# Fitting an antibody Fv to a helical face of a DUF2795 protein

A helical surface that mixes exposed nonpolar side chains with charged ones poses a chemical dilemma: a binder must cover the former without stripping the latter of water and leaving them unpaired. The site considered here, on a DUF2795 domain-containing protein from Pseudomonadota, is such a surface, and the binder is an antibody Fv.

Target sequence: MNDILNRIKQNHREPSEQLSQAQEILRQSIPDEDKYQQIETLAKQAPSYEREQFGDLLSNLVLRSDSNGG

Starting Fv: VH: EVQLLESGGRLVQPGGSLTLSCAASGFTFRVYPASWLRQAPGKGLEWVSGIHVAVDVAYYAASVKGRFTISRDNSKNTLYLQMNSLTADDTAVYYCAKFTKDFSTGEQNTYWGQGTLVTVSS VL: DIQMTQSPSTLSASVGDRVNITCRASQSIENLLAWYQQKPGKAPKFLMYKASTLQTGVPSRFSGSGSGTEFTLTISSLQPDDFATYYCQHLNVVPWTFGQGTKVEIK

Backbone model:
């Protein structure tokens, strides 16, 4: 997670509203599936130049997530 | 039942081009990362390219960047690899692979196709 | 890019032996490591993810440990079906590179 957030900081543009909201969602205490769905929705609305950052966030969320029910 | 089937591998001359296909069936939930991998004869596995299907973001290994293009056709549930400027170093069995995730159990899986052989030789 | 190094490259063992295969990453990958088994002429088979979580259907004689930069795949009592080549792969930042493989062969 830190590596992806560091890449975002290295971007010389300010984050879009969608990317900022996605970063906030990652900090929330909600199920990872809900985080994924909300961030996926934001990604579809975000500027095309943020597409790679959203892909990285979504991939990392899937690969790091634990059981929601377990 | 999840199935992946690669096709399109054949003999091509150096400098040539080729498109590989990976047909998927049996997926019942979102498949997040999908990848092309390859294995040269007698060698190990190499990750070549990946795509995050939800946001259409493509990634490439340095060895193929600028020469290969990953893409998909959702209506056919098919992943593609367009390969240009082929060299002998690109000779390999090419596999497609797809991740799956069940958020309720936390279970991950990676499904592999059987592979398709690309030979680049005069 | 993160480099993955496996050791040993080749391992000779007998049925019943305890086998350890090591995978080292050039920088921390936390626990984002997968292990695969491959037999000649076949596609790789997914064994475990997140360093130590076994995929459903994988025999309990397989186990994994480690985090950060050093990881171990252990086969507690080698069976005839386990003679194969084993690969690690990291799933941190792209490219998601593999180790060079460890061939486990009959002594």
């Amino acid at each position: 997670m830190n590596d992806i957030l560091n890449r975002i900081k290295q971007n010389h543009r300010e984050p879009s509203e969608q990317l900022s909201q996605a970063q906030e969602i990652l900090r929330q205490s909600i199920p990872d599936e809900d985080k994924y769905q909300q961030i996926e929705t934001l990604a579809k609305q975000a500027p095309s130049y943020e597409r790679e950052q959203f892909g990285d966030l979504l991939s990392n969320l899937v690969l790091r997530s634990d059981s929601n029910g377990g | 039942e999840v199935q992946l089937l690669e096709s399109g591998g054949r003999l091509v001359q150096p400098g040539g081009s080729l498109t590989l296909s990976c047909a998927a069936s049996g997926f019942t939930f979102r498949v997040y990362p999908a990848s092309w991998l390859r294995q040269a004869p007698g060698k190990g596995l190499e990750w070549v390219s990946g795509i995050h299907v939800a946001v259409d973001v493509a990634y490439y290994a340095a060895s193929v960047k600028g020469r290969f293009t990953i893409s998909r056709d959702n209506s056919k549930n098919t992943l593609y690899l367009q390969m240009n400027s082929l060299t002998a170093d690109d000779t390999a069995v090419y596999y497609c692979a797809k991740f799956t995730k069940d958020f309720s159990t936390g279970e991950q899986n990676t499904y592999w196709g059987q592979g398709t052989l690309v030979t680049v030789s005069s | 890019d993160i480099q993955m190094t496996q050791s040993p490259s080749t391992l000779s063992a007998s049925v019943g032996d305890r086998v350890n295969i090591t995978c080292r990453a050039s920088q921390s990958i936390e626990n984002l490591l997968a292990w695969y088994q491959q037999k000649p002429g076949k596609a790789p088979k997914f064994l475990m993810y997140k360093a130590s979580t076994l995929q459903t259907g994988v025999p309990s004689r397989f186990s994994g440990s480690g985090s950060g930069t050093e990881f171990t795949l252990t086969i507690s009592s080698l069976q005839p079906d386990d003679f194969a080549t084993y690969y690690c792969q990291h799933l941190n930042v792209v490219p998601w590179t593999f180790g060079q493989g460890t061939k486990v062969e009959i002594k």

All structures and outcomes are computed, with each mutation's effect inferred from a predicted interface rather than measured. Binder residues are marked VH or VL, and unmarked residues belong to the target. Numbering is sequential along each chain and follows no antibody convention. Each round modifies the best design so far, called the reference.

## The heavy-chain rim

Round 1 puts leucine in place of VH Tyr59, a CDR-H2 residue that rests against Glu52 and hydrogen-bonds to the backbone of Asp56. Computed against the reference, the mutation is roughly flat for binding and is not kept. Leucine retains the Glu52 contact but cannot form the hydrogen bond, while VL Asn92 gains one to Asp3. The lost bond seems either minor or offset.

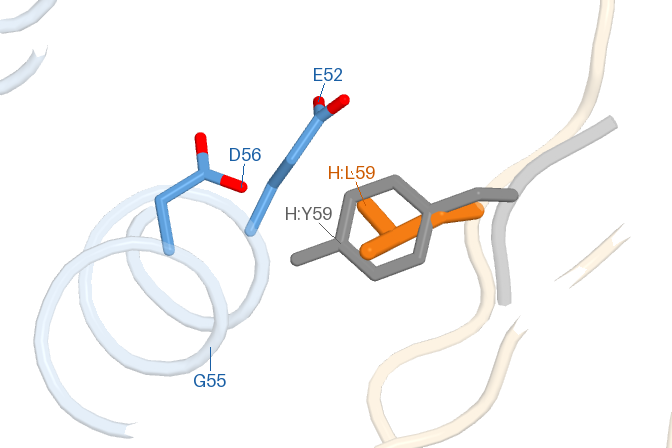
Leucine (orange) in place of VH Tyr59 (gray), with target residues Glu52, Gly55 and Asp56 in blue. Here and below, any dashes link polar atoms that lie close in one sampled model; the text follows the consensus of the predictions, so the two can differ.

Round 2 puts threonine in place of VH Ser104, which grazes Ser67 and Asn68 from CDR-H3. The binder is predicted to show near parity in affinity with the reference, so serine stays. Threonine meets the same loop just as lightly, and VH Lys101 loses a hydrogen bond to Ser65. The added methyl group probably finds little to cover.

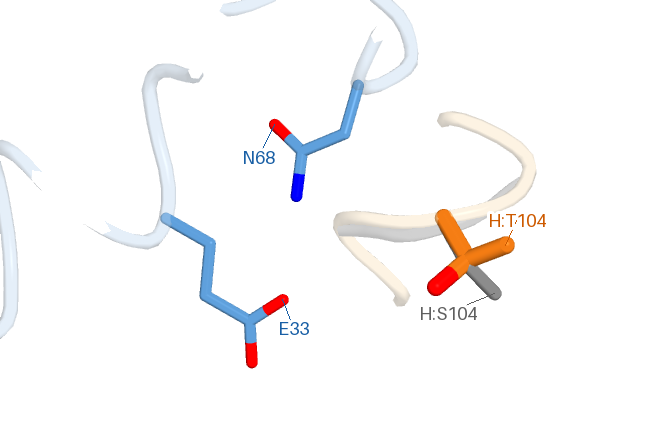
Threonine in place of VH Ser104, with target residues Glu33 and Asn68.

## CDR-L3, CDR-H3 and their neighbours

Round 3 puts tryptophan in place of VL Asn92, a CDR-L3 residue only just within reach of Asp3. Against the target, this variant is predicted to perform better, and it becomes the reference. Tryptophan lies against Asp3 and Arg64, its backbone hydrogen-bonds to Asn60, and VH Tyr59 gains a bond to the Glu52 backbone. In this orientation of the Fv, fuller contact from this position plausibly accounts for the gain.

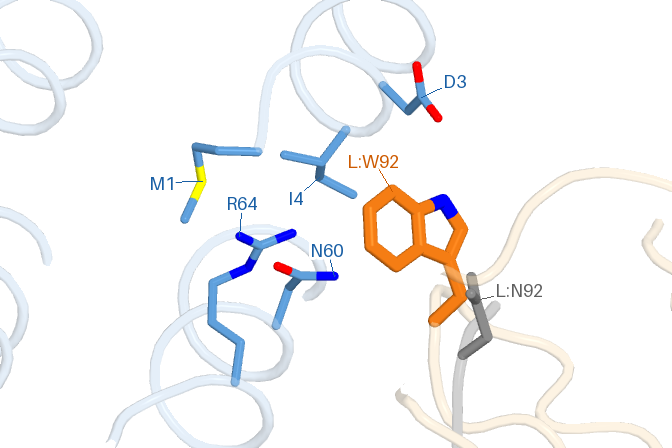
Tryptophan in place of VL Asn92, with target residues including Asp3, Asn60 and Arg64.

Round 4 combines serine in place of VH Phe99 with asparagine in place of VH Phe103. The first ring covers Val62 and Leu63; the second meets Glu33, Val62 and Ser65, with a main-chain hydrogen bond to Asn68. Predicted binding deteriorates sharply, and the pair is discarded. The variant cannot be placed reliably on the target. Removing two CDR-H3 rings probably strips nonpolar cover from Val62, though their separate contributions are unknown.

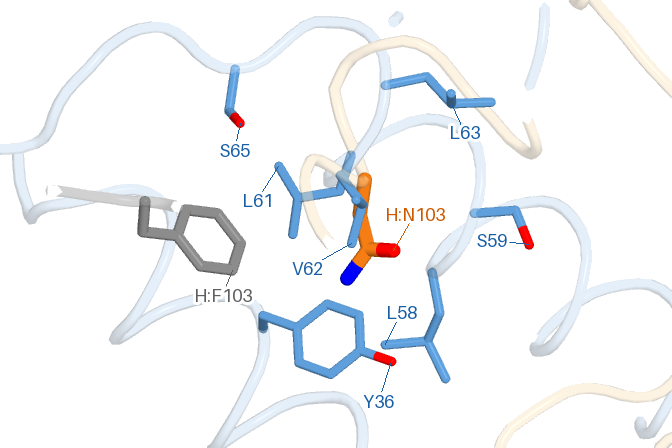
Asparagine in place of VH Phe103, laid onto the earlier design's pose, with target residues including Tyr36, Val62 and Ser65.

Round 5 pairs glycine in place of VH Ser104, at the fringe of Ser67 and Asn68, with tryptophan in place of VL Leu32, which contacts Leu63 and Arg64 from CDR-L1. Set against the reference, the variant's modelled binding is far inferior, and it is dropped. No dependable arrangement emerges to explain why. The indole may crowd the helix, or glycine may loosen CDR-H3.

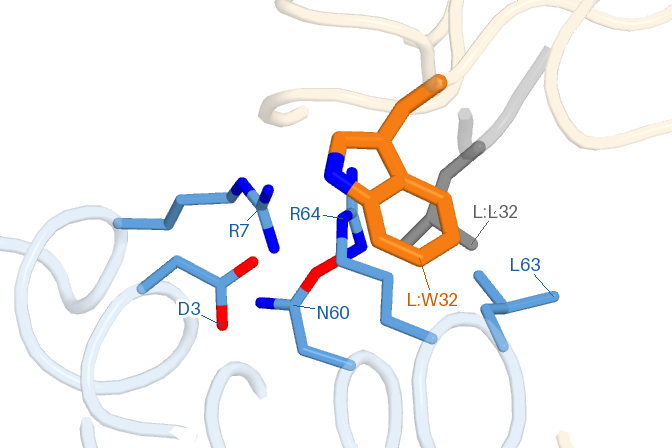
Tryptophan in place of VL Leu32, with target residues including Asn60, Leu63 and Arg64.

Round 6 introduces proline in place of VH Thr105, which brushes Ser67, and arginine in place of VL Trp92, which contacts Asp3, Asn60 and Arg64. The computed result is strongly negative for binding, so the reference stands. The complex is too uncertain for contacts to be assigned. Proline could distort CDR-H3, and arginine could be repelled by Arg7 or Arg64, but neither effect is isolated.

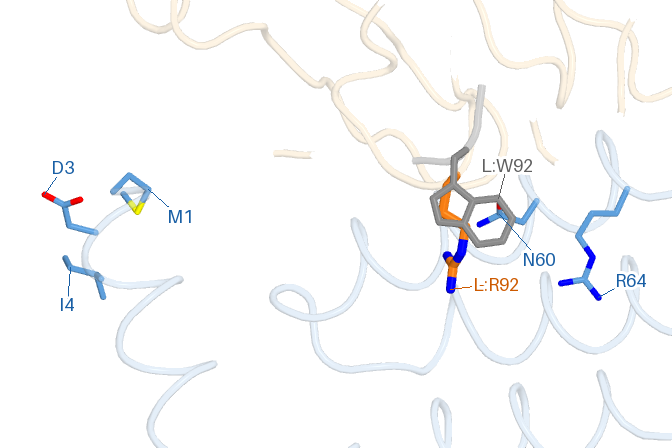
Arginine in place of VL Trp92, with target residues including Asp3, Asn60 and Arg64.

Round 7 puts valine in place of VH Pro33, which skims Ser59 from CDR-H1, and methionine in place of VL Val93, which sits against Arg7 and Asp56. The binder is expected to gain affinity over the reference, and both mutations are carried forward. Valine engages Ser59 and Leu63, while methionine keeps only Arg7. VH Lys101 also trades its bond to the Val62 backbone for bonds to those of Leu61 and Arg64. Better coverage of the helix may contribute, although neither mutation can be credited alone.

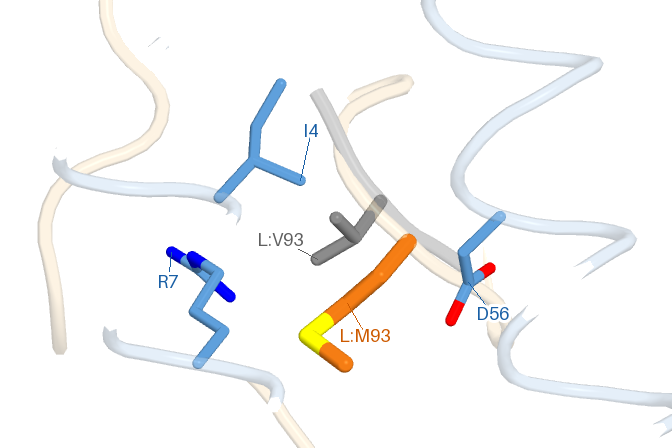
Methionine in place of VL Val93, with target residues Ile4, Arg7 and Asp56.

Round 8 combines lysine in place of VH Ala54, which touches Tyr36, with leucine in place of VH Phe103, now lodged among Asp32, Glu33, Tyr36, Leu61 and Val62. The variant is predicted to perform about on par with the reference and is not retained. The Fv shifts, lysine forms a salt bridge with Glu40, and leucine only grazes Asn68 and Gly69. The new charge pair may compensate for the lost aromatic packing.

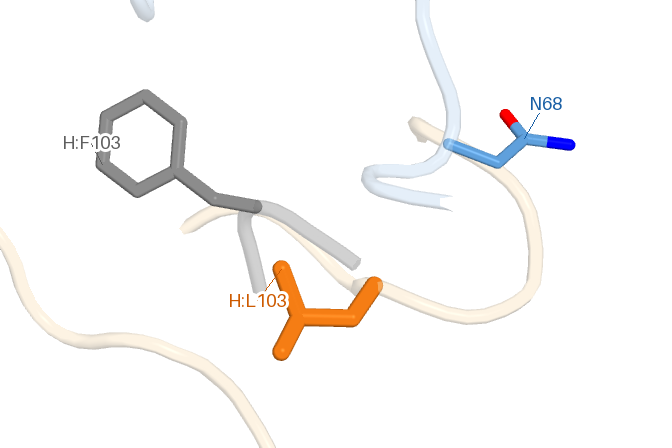
Leucine in place of VH Phe103, with the old binder laid onto the new pose and target residue Asn68 shown.

## The target's amino-terminal segment

Round 9 puts aspartate in place of VL Trp92, now against Asp3 and Ile4, and valine in place of VL Met93, against Arg7. Predicted binding remains comparable, leaving the reference unchanged. Both new residues contact Arg7, aspartate through a salt bridge. VH Arg30 also pairs with Glu40, while VH Val33 leaves Ser59 and Leu63. Electrostatic gains appear to balance packing losses.

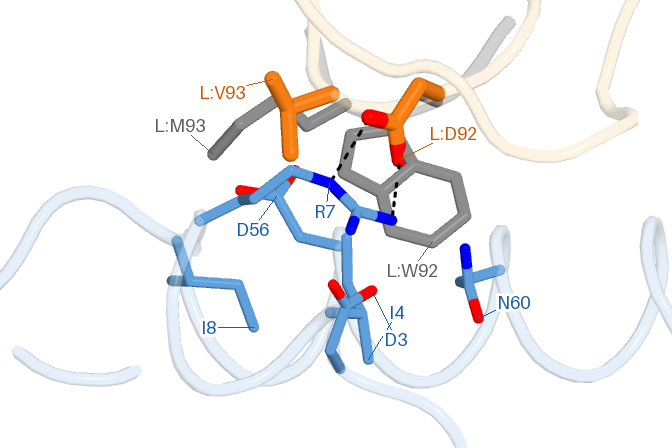
Aspartate in place of VL Trp92 and valine in place of VL Met93, with target residues including Asp3, Ile4 and Arg7.

Round 10 tries tyrosine in place of VL Trp92, the partner of Asp3 and Ile4. Its computed binding is practically indistinguishable from that of the reference, which keeps tryptophan. Tyrosine contacts Asp3 and hydrogen-bonds to the Met1 backbone, and the backbone of VL Val94 bonds to Arg7. This edge apparently accepts several ways of making contact.

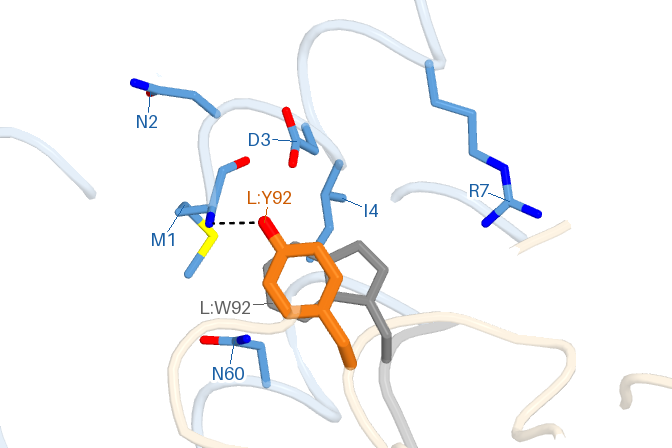
Tyrosine in place of VL Trp92, with target residues including Met1, Asp3 and Arg7.

## The Val62 and Leu63 patch and its surroundings

Round 11 puts tyrosine in place of VH Phe99, which rests on Leu63, and arginine in place of VH Lys101. That lysine touches Val62, pairs with Asp66 and hydrogen-bonds to the backbones of Leu61 and Arg64. Computed against the reference, the pair is negative for binding and is set aside. Tyrosine keeps Leu63, and arginine preserves the lysine's contacts while adding a salt bridge to Asp32. VH Val33 loses Leu63, but otherwise the contacts do not explain the decline.

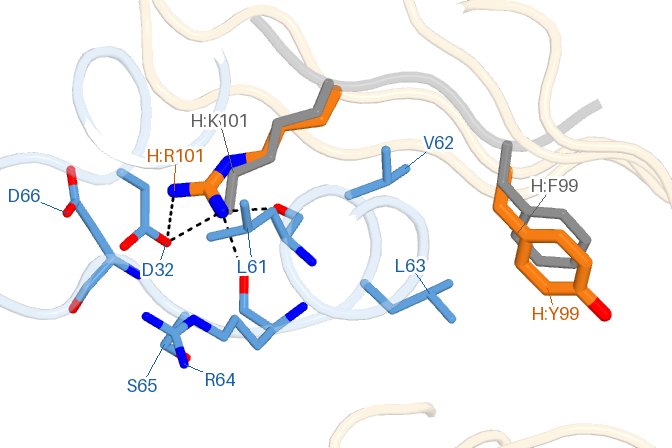
Arginine in place of VH Lys101 and tyrosine in place of VH Phe99, with target residues including Asp32, Leu63 and Asp66.

Round 12 introduces arginine in place of VH Phe103, whose ring spans Asp32, Glu33, Tyr36, Leu61 and Val62, and aspartate in place of VL Met93, beside Arg7. The binder shows a large predicted loss in affinity, and neither mutation is kept. The Fv moves, arginine retains only Glu33, and aspartate finds no stable partner. Although each charge is introduced near an opposite one, neither forms a salt bridge, so the lost packing probably goes unrepaid.

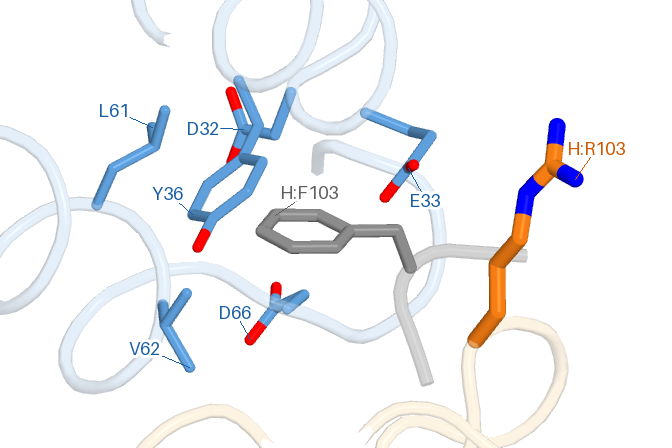
Arginine in place of VH Phe103, with target residues including Asp32, Glu33, Tyr36 and Val62.

Round 13 puts asparagine in place of VL Trp92, which contacts Asp3 and Ile4, and isoleucine in place of VL Pro95, which has no persistent target contact. This variant is predicted to perform far better and becomes the reference. Asparagine merely brushes Leu63, and isoleucine makes no lasting contact, but the Fv reorients. VH Arg30 pairs with Glu40 and VH Tyr32 covers Tyr36 and Val62, while VH Val31 leaves Tyr36 and VH Val33 leaves Ser59 and Leu63.

Removing the proline and the bulky indole may reshape CDR-L3 so that the whole Fv sits better, though the mutations are not separated. The same CDR-H1 contacts arise in round 9 without benefit, so they are unlikely to be the whole explanation.

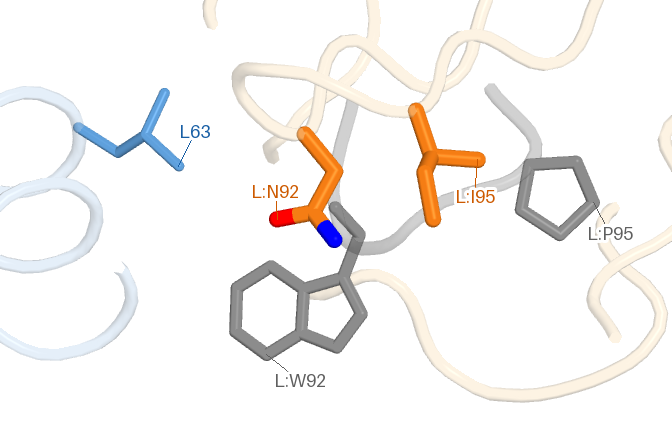
Asparagine in place of VL Trp92 and isoleucine in place of VL Pro95, with the old binder laid onto the new pose and target residue Leu63 shown.

Round 14 puts serine in place of VL Leu91, now in only glancing contact with Leu63. Modelled binding remains comparable, and leucine stays. Serine touches Leu63 just as faintly, while VH Gln108 gains a hydrogen bond to that residue's backbone. Side-chain bulk seems to matter little here.

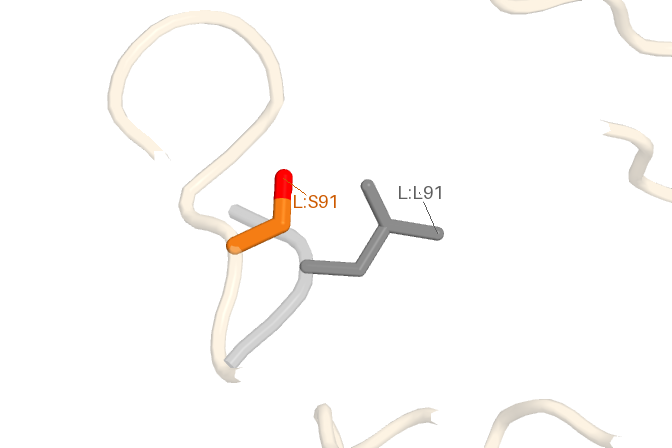
Serine in place of VL Leu91, with no target residue near enough to be drawn.

Round 15 combines isoleucine in place of VH Gln108, at the margin of Val62 and Leu63, with valine in place of VL Met93, now against Ser59, Val62 and Leu63. Set against the reference, the variant's predicted binding is essentially indistinguishable, and it is not adopted. Isoleucine scarcely reaches Leu63, while valine keeps the methionine's partners, suggesting that a smaller nonpolar side chain suffices.

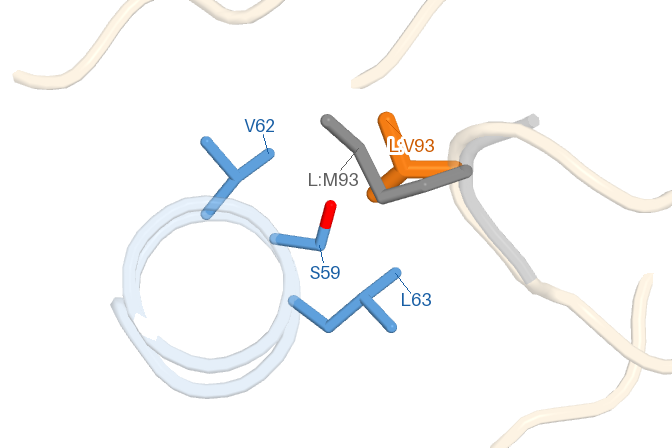
Valine in place of VL Met93, with target residues Ser59, Val62 and Leu63.

## The interface as a whole

The best design comes from round 13. Its interface is confidently modelled, and it is predicted to bind far better than the starting Fv. It carries valine in place of VH Pro33, methionine in place of VL Val93 and isoleucine in place of VL Pro95.

Final Fv: VH: EVQLLESGGRLVQPGGSLTLSCAASGFTFRVYVASWLRQAPGKGLEWVSGIHVAVDVAYYAASVKGRFTISRDNSKNTLYLQMNSLTADDTAVYYCAKFTKDFSTGEQNTYWGQGTLVTVSS VL: DIQMTQSPSTLSASVGDRVNITCRASQSIENLLAWYQQKPGKAPKFLMYKASTLQTGVPSRFSGSGSGTEFTLTISSLQPDDFATYYCQHLNMVIWTFGQGTKVEIK

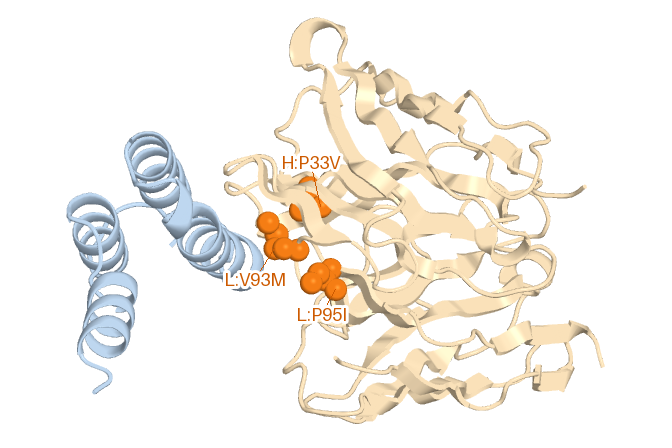
The final complex, with the target pale blue, the binder pale orange and side chains that differ from the start as orange spheres.

The predictions favor nonpolar cover over Tyr36, Val62 and Leu63, supplied by the rings of VH Tyr32, VH Phe99 and VH Phe103 and by the aliphatic VL Leu32 and VL Met93, where valine also appears adequate. Around this patch, the favored design pairs VH Arg30 with Glu40, VL Glu30 with Arg64 and VL Lys50 with Asp66, while VH His52 and VH Lys101 hydrogen-bond to the target's backbone. In CDR-L3, the predictions favor VL Asn92 together with VL Ile95, apparently for loop shape more than direct contact.

They disfavor variants that make VH Phe103 polar or charged, enlarge VL Leu32, enlarge VH Phe99 and VH Lys101 together, or combine proline at VH 105 with arginine at VL 92. Each of these cautions rests on paired mutations, so none can be pinned on a single residue.